Client: A phenylalanine on a target loop, with binder side chains gathered around it, catches my eye. The target is 5-oxoprolinase subunit PxpB: MRVEIAGESALILYFGEQATPAVSARVQQVAQALRERLGETLVDLVPSYASLLVIYDPLKTDHFAVRAAIHGLPAAGETVASGEGRLVTLPVYYAEEAGPDLAALAQRAELSIDEVVRLHQQTEYRVYAIGFAPGFAYLGEVDPRIAAPRLATPRQRVPRGAVAIADRQTAVYPAVSPGGWNLIGLCPQRMFDPDAQPSMPVAVGDRVRFEAIDRERFLALGGELGEVV

The starting design is a 90-residue minibinder: MKVLTFEEFEKKYSERIRKEFSKMKGGEELFKKFMEVVKKAYERNKDFIEKKGGELSKEEFFYMIVKEMIRNGLDPLDGDMVLTYVLNNQ

Predicted complex (target, then binder):
């Protein structure tokens, strides 16, 4: 199954070069699964004999989130069991000292900081993709009330473990780097540890939830408070 | 994977990369800076690529670009994301 962009709010899936009954059945299977997974972010599904046009609401989602849902579907002949994939809980210290954009994001959303933190924790995220650089995992979708565009000017130094929001996506910075996402907290869990088995705490298809921890617990888990520049 | 020259990479992928960055605020400027960084990554890693016989794993290729992004003040989350999409869905 090959996925291509078909405009700013659509993807097209190709299931084969020739139309066969098996290909047509797969198109219908995928269409039903996407209808269930995408819910209200889906505008329309336009099946043909060997392809599926997926039209989504760009105000509610993006092509990265839709592509992740597509890649999370079972392979041909597999069925999704009634259960879900593995649930991974990542601890986060949500505080202004750990997330310098937390107060500004809350103000922009017309919410209290506590409400932003609740909404970020309340969502069960999906891993869209694991990047090829170590520790990069792309999660979504954040509640639209706490979505925010990238910073106009990226910071030069974001600490390892920074929990961040850009548009409808959230992620944990796996290492010190420049960063333009809105920083809302720090996760003491390493997103990549070459000496660990497994080396990352998350994988494609995992469900992810964030859990607030206090400063004392954050430090006890090996968290470090650094300067953000 | 066989590592294209920067010129071949640019010819093959630049418009798709540009399109992905255009979805972001200030995306045209980000695209231009990103392509300059990719060129710098090729130059910095020239000897490493030659030692590997012109073949790198996808991880090695992404990492050389991500490191150069960090050196040049670009957000590596955005660059890795764009490349993951562009290179995995040729």
């Amino acid at each position: 199954m090959r996925v291509e962009i078909a405009g700013e709010s659509a993807l097209i899936l190709y299931f084969g070069e020739q139309a066969t009954p098996a290909v047509s059945a797969r198109v219908q299977q995928v269409a039903q699964a996407l209808r269930e997974r995408l819910g209200e972010t889906l505008v329309d599904l336009v099946p043909s004999y060997a392809s599926l046009l997926v039209i989504y609401d760009p105000l509610k989602t993006d092509h990265f989130a839709v592509r992740a849902a597509i890649h999370g579907l079972p392979a041909a002949g597999e069925t999704v069991a009634s259960g879900e994939g593995r649930l991974v809980t990542l601890p986060v210290y949500y505080a202004e000292e750990a997330g310098p954009d937390l107060a500004a994001l809350a103000q922009r959303a017309e919410l209290s900081i506590d409400e932003v933190v609740r909404l970020h924790q309340q969502t069960e995220y999906r891993v869209y993709a694991i990047g090829f650089a170590p520790g990069f995992a792309y999660l979504g979708e954040v509640d639209p009330r706490i979505a925010a565009p990238r910073l106009a000017t990226p910071r030069q130094r974001v600490p390892r473990g920074a929990v961040a929001i850009a548009d409808r996506q959230t992620a944990v910075y796996p290492a010190v780097s420049p960063g333009g996402w809105n920083l809302i907290g720090l996760c003491p869990q390493r997103m990549f540890d070459p000496d660990a088995q497994p080396s990352m705490p998350v994988a494609v298809g995992d469900r992810v939830r964030f859990e607030a921890i206090d400063r004392e617990r954050f430090l006890a888990l090996g968290g470090e408070l650094g300067e953000v520049v | 994977m066989k590592v294209l020259t920067f010129e071949e990479f640019e010819k093959k992928y630049s418009e798709r990369i540009r399109k992905e960055f255009s979805k972001m605020k200030g995306g045209e400027e980000l695209f231009k800076k990103f392509m300059e960084v990719v060129k710098k990554a090729y130059e910095r890693n020239k000897d490493f690529i030659e030692k590997k016989g012109g073949e790198l794993s996808k991880e090695e290729f992404f990492y050389m670009i991500v490191k150069e992004m960090i050196r040049n003040g670009l957000d590596p989350l955005d660059g890795d994301m764009v490349l993951t999409y562009v290179l995995n869905n040729q």

How do they meet?

Consultant: All structures and outcomes here come from calculation, and nothing is measured. That residue is the target's Phe132, which binder helices 3 and 4 both touch. The binder's stretch from Asp75 to Met81 lies against a largely aromatic surface formed by the target's Phe136, Tyr138, Tyr173 and Trp181, with Arg150 nearby.

Client: Let's compare each variant with the incumbent, the best design so far. What does K58R in helix 3 do?

Consultant: Predicted binding is essentially unchanged, so the starting design stays. The pose shifts, but arginine touches the target's Phe132 as lysine does. Both are long and positively charged, which probably makes them interchangeable here.

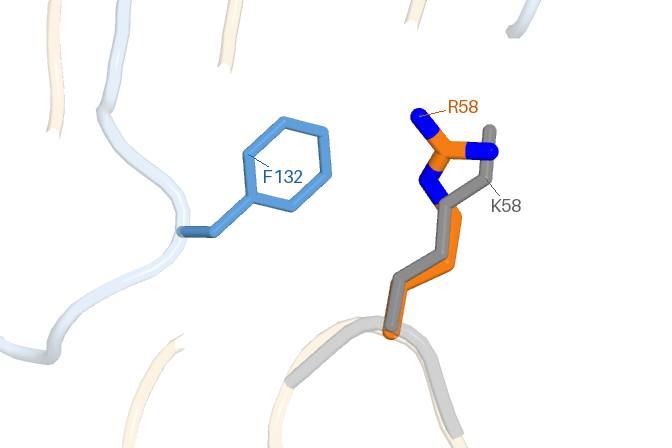
K58R beside the target's Phe132, with the old side chain gray, the new one orange and target residues blue. Here and below, any dashes link polar atoms that lie close in one sampled model; the description keeps to bonds found in a majority of the models.

Client: What about I70Q in helix 3 with D75L in the following loop?

Consultant: The calculation strongly disfavors the pair and cannot place the binder reliably. In the incumbent, Ile70 rests on the target's Ser177 and Pro178, while Asp75 hydrogen-bonds to the target's Tyr173 and the Gly180 backbone. Glutamine makes a nonpolar contact polar, and leucine's side chain cannot hydrogen-bond. Either mutation could be responsible.

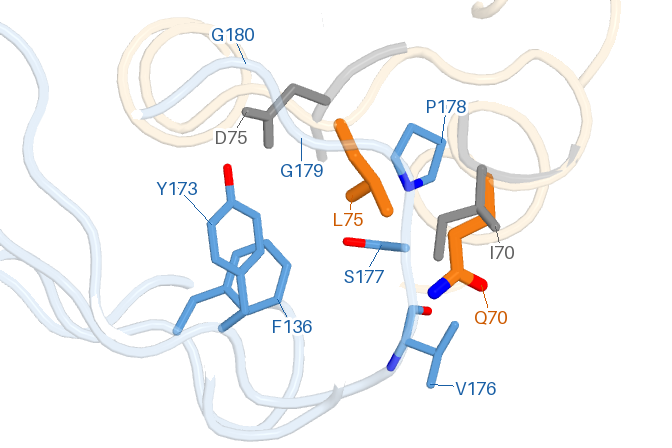
I70Q and D75L near the target's Tyr173, Ser177, Pro178 and Gly180.

Client: And D75F alone?

Consultant: A large predicted loss, with no dependable pose. Besides its hydrogen bonds, Asp75 fits against the target's Tyr173 and Gly179. A phenyl ring is probably too bulky there, and it has no oxygen to accept those bonds.

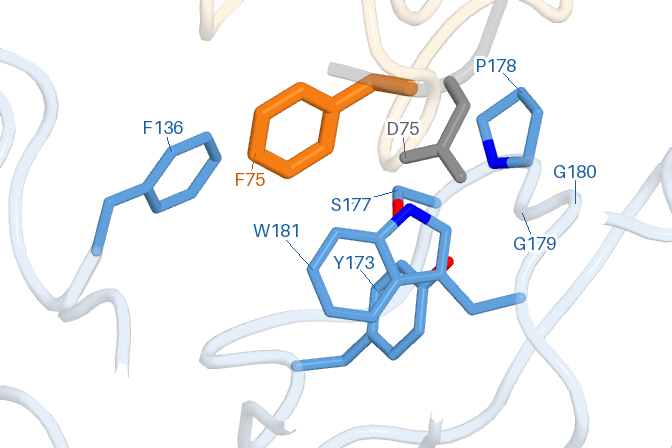
D75F near the target's Tyr173, Gly179 and Gly180.

Client: How does E20D in helix 1 fare with F62H in helix 3?

Consultant: Together they are predicted to impair binding severely, and the binder's position becomes uncertain. Glu20 has no steady target contact, whereas Phe62 lies against the target's Phe132. A smaller, more polar histidine may suit that ring poorly, but aspartate could also destabilize helix 1, so the cause stays open.

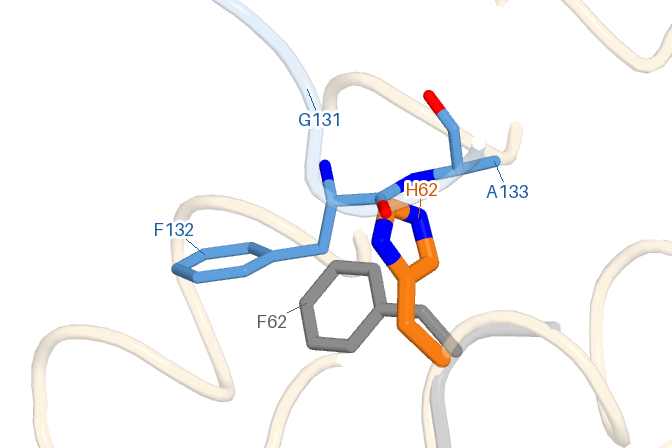
F62H beside the target's Gly131, Phe132 and Ala133.

Client: What happens with L77P, near the start of helix 4?

Consultant: The modelled interaction gets much weaker, and no trustworthy arrangement emerges. Leu77 reaches the target's Phe136, Tyr173 and Trp181. Proline folds back onto its own backbone, so it probably leaves the space between those rings unfilled.

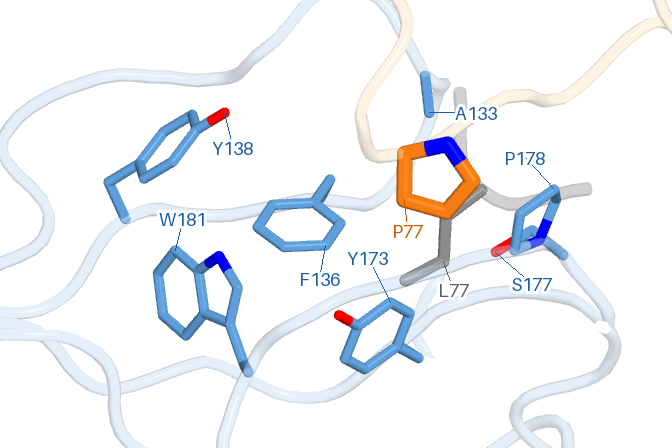
L77P among the target's Phe136, Tyr138, Tyr173 and Trp181.

Client: And L77V with D78E?

Consultant: That variant is heavily disfavored by the calculation, with its docking unresolved. Valine has less reach than leucine toward the aromatic rings. Asp78 forms a salt bridge with the target's Arg150 and a hydrogen bond to its Trp181; glutamate keeps the charge but moves it outward. Either could spoil the fit.

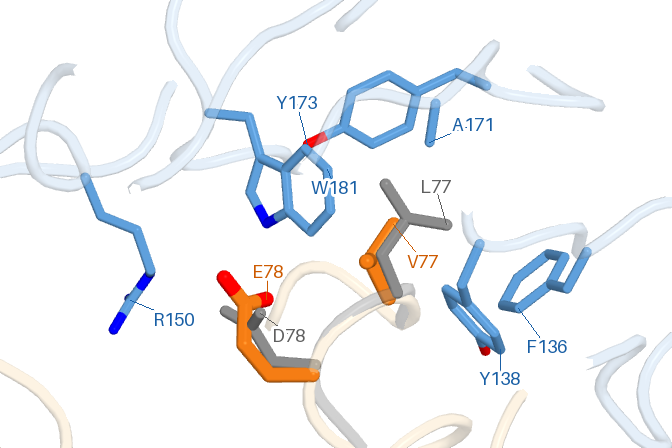
L77V and D78E near the target's Phe136, Arg150, Tyr173 and Trp181.

Client: What does I70L do by itself?

Consultant: It is predicted to diminish binding sharply, leaving no reliable pose. Leucine matches isoleucine in size but branches farther from the backbone. Shape may matter against the target's Ser177 and Pro178, or within the binder, though the contacts don't explain so large an effect.

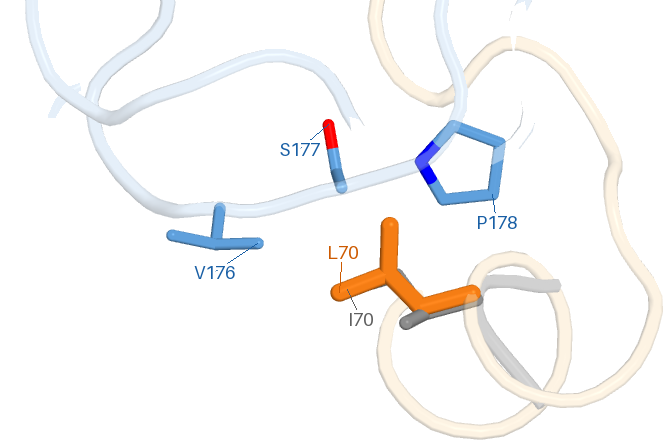
I70L beside the target's Val176, Ser177 and Pro178.

Client: How about L77M?

Consultant: A predicted gain, and this variant becomes the incumbent. The pose shifts, and Met77 keeps leucine's contacts with the target's Phe136, Tyr173 and Trp181 while adding Tyr138 and Ala171. Its longer, flexible chain seems to fill the pocket more completely, and sulfur generally sits well against aromatic rings.

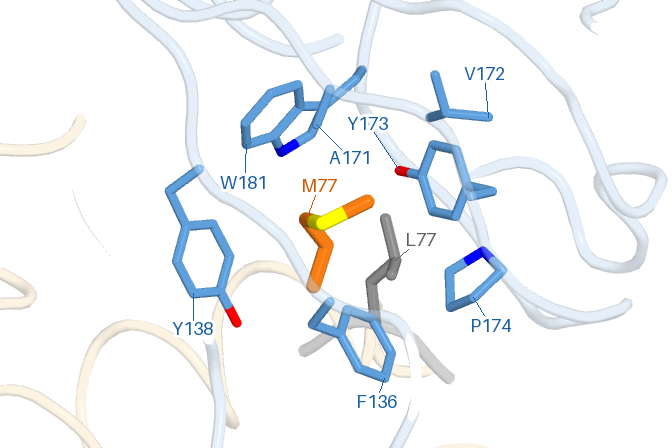
L77M among the target's Phe136, Tyr138, Ala171, Tyr173 and Trp181.

Client: What does D75F do with Met77 in place?

Consultant: Again the modelled interaction gets far weaker, without a credible pose. The incumbent's Asp75 still bonds to the target's Tyr173 and Gly180, and the fuller pocket nearby apparently cannot make up for removing it.

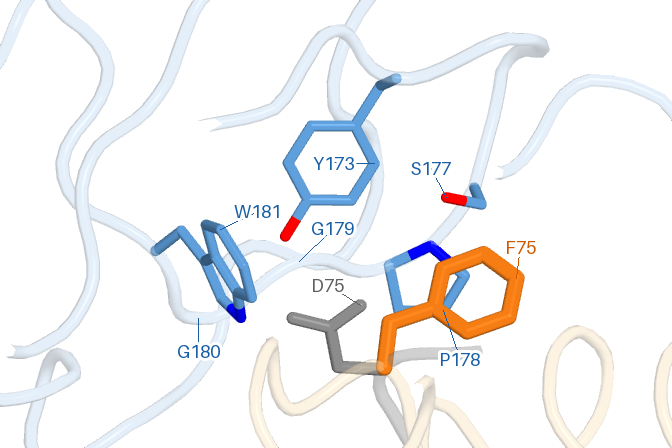
D75F near the target's Tyr173, Pro178 and Gly180.

Client: And P76H, where helix 4 begins?

Consultant: The calculation disfavors it by a wide margin and finds no convincing placement. Pro76 nestles against the target's Phe136, Ser177 and Pro178. Proline offers a compact nonpolar surface and a rigid start for the helix, and histidine probably sacrifices both.

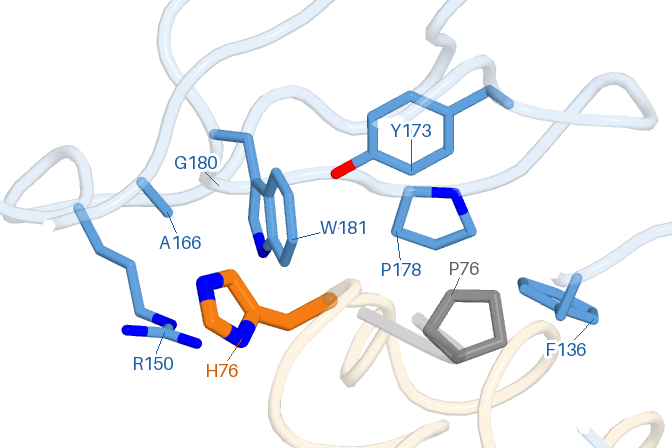
P76H near the target's Phe136, Tyr173 and Pro178.

Client: What about M24D, in the loop after helix 1?

Consultant: It is predicted to impair binding, so Met24 stays. Methionine leans on the target's Arg150; aspartate instead touches Pro149 and sits close to the target's Asp167, where the negative charges probably repel.

The pose also shifts. Binder Ile70 loses target Ser177, and binder Asn88 loses target Phe132. New contacts, including a hydrogen bond from the Met77 backbone to the target's Tyr138, evidently don't compensate.

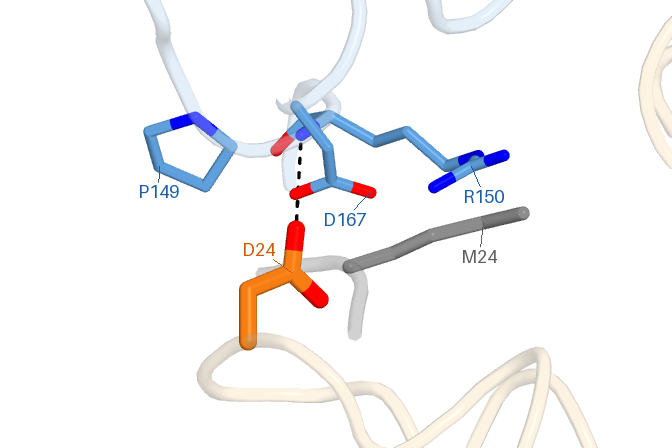
M24D beside the target's Pro149, Arg150 and Asp167.

Client: And K25S, next door?

Consultant: That mutation is predicted to boost binding and joins Met77 in the incumbent. Lys25 only grazes the target's Pro149. Ser25 settles against it, hydrogen-bonds to the target's Arg150 backbone, and bonds to Asp167 through both side chain and backbone. A small hydroxyl side chain seems to let the loop approach closely.

As the pose adjusts, the Met77 backbone gains a hydrogen bond to the target's Tyr138, and Ile70 parts from the target's Ser177.

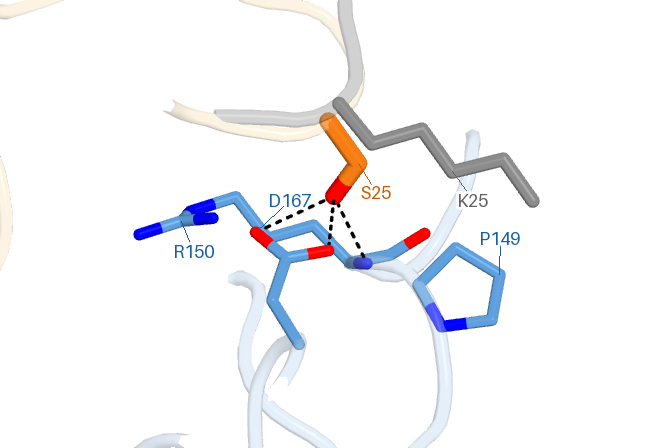
K25S beside the target's Pro149, Arg150 and Asp167.

Client: How does K58F fare with M81L in helix 4?

Consultant: The pair is favored by the calculation, and both mutations carry forward. Phe58 only brushes the target's Phe132, which lysine contacts more fully. Leu81 keeps methionine's contact and backbone hydrogen bond with the target's Tyr138 but gives up Gln169. These contacts don't explain the predicted gain, and neither mutation can be credited alone.

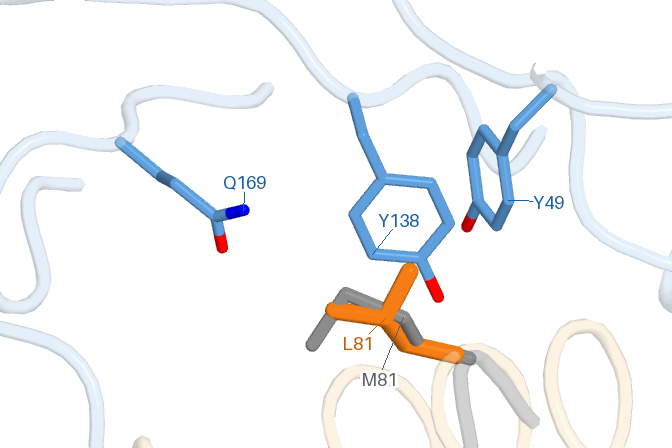
M81L near the target's Tyr49, Tyr138 and Gln169.

Client: What does D75W do?

Consultant: It brings a steep predicted loss, and the binding mode is uncertain. Asp75 now touches the target's Pro178 as well as Tyr173 and Gly179. Tryptophan probably crowds this spot, and its ring nitrogen donates a hydrogen bond where aspartate accepts them.

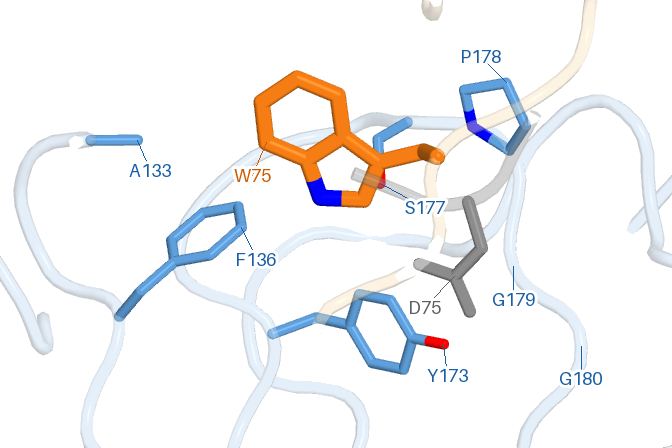
D75W near the target's Tyr173, Pro178, Gly179 and Gly180.

Client: And D75I?

Consultant: This is predicted to diminish binding greatly, with no reliable placement. Isoleucine is much smaller than tryptophan, so ring bulk isn't the whole story. Every replacement so far removes the carboxylate that bonds to the target's Tyr173 and Gly180, the likeliest common cause.

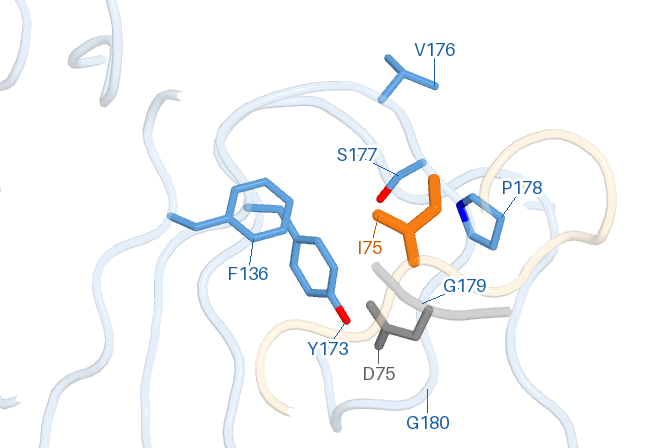
D75I near the target's Tyr173, Gly179 and Gly180.

Client: What about D78V?

Consultant: The modelled interaction weakens drastically, and the pose is in doubt. Valine can form neither Asp78's salt bridge to the target's Arg150 nor its hydrogen bond to Trp181. With this mutation isolated, the aspartate looks important in its own right.

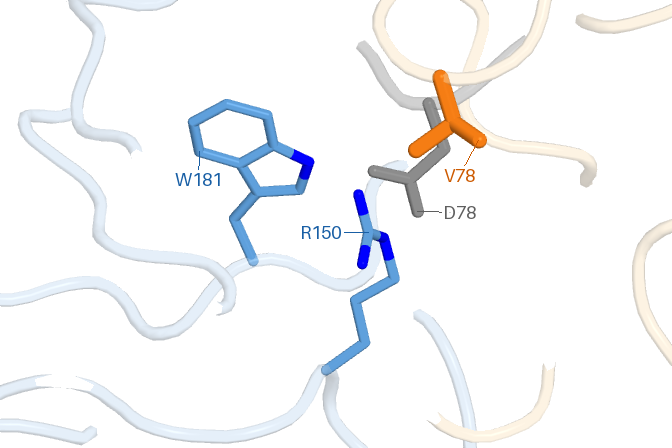
D78V beside the target's Arg150 and Trp181.

Client: And M24I with L81F?

Consultant: A large predicted loss, so the incumbent stays. Ile24 still touches the target's Arg150, and Phe81 still meets its Tyr138, but the backbone hydrogen bond from position 81 to Tyr138 disappears. The bigger ring may push the helix out of place, although a contribution from Ile24 can't be excluded.

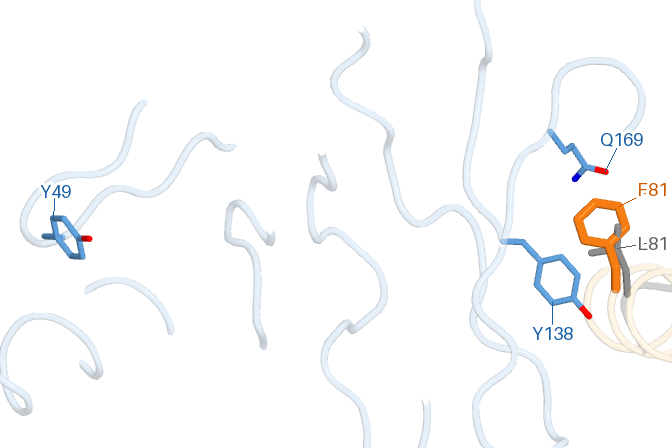
L81F near the target's Tyr49, Tyr138 and Gln169.

Client: Which design comes out best overall?

Consultant: The one carrying K25S, K58F, L77M and M81L. It is predicted to improve binding greatly over the start, and its interface is modelled with confidence. Its sequence is: MKVLTFEEFEKKYSERIRKEFSKMSGGEELFKKFMEVVKKAYERNKDFIEKKGGELSFEEFFYMIVKEMIRNGLDPMDGDLVLTYVLNNQ

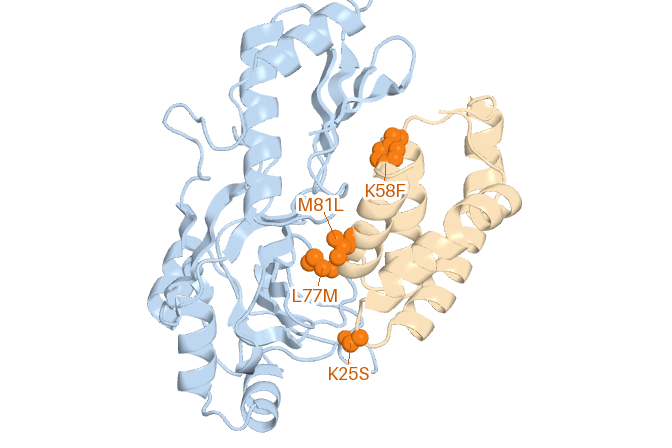
The final complex, with the target pale blue, the binder pale orange and the side chains that differ from the start as orange spheres.

Client: So what does this target want from a binder?

Consultant: The predictions favor a nonpolar core flanked by precisely placed polar groups. At binder position 77 they prefer a long, flexible methionine among the target's Phe136, Tyr138, Ala171, Tyr173 and Trp181. Around it they favor Asp75 for the target's Tyr173 and Gly180, a compact Pro76 against Phe136 and Pro178, and Asp78 for Arg150 and Trp181. They also favor Ile70 beside the target's Pro178 and a small hydrogen-bonding Ser25 at its Asp167.

The best model also has binder Phe62 against the target's Phe132, and binder Asp80 bonded to the backbone of that same target loop. Phe58 and Leu81 are supported only as a pair.

The predictions argue against hydrophobic replacements for Asp75 or Asp78, proline at 77, histidine at 76, leucine at 70, and a negative charge at 24 beside the target's Asp167. More tentatively, they discourage a bulky ring at 81 that may cost the backbone hydrogen bond to the target's Tyr138.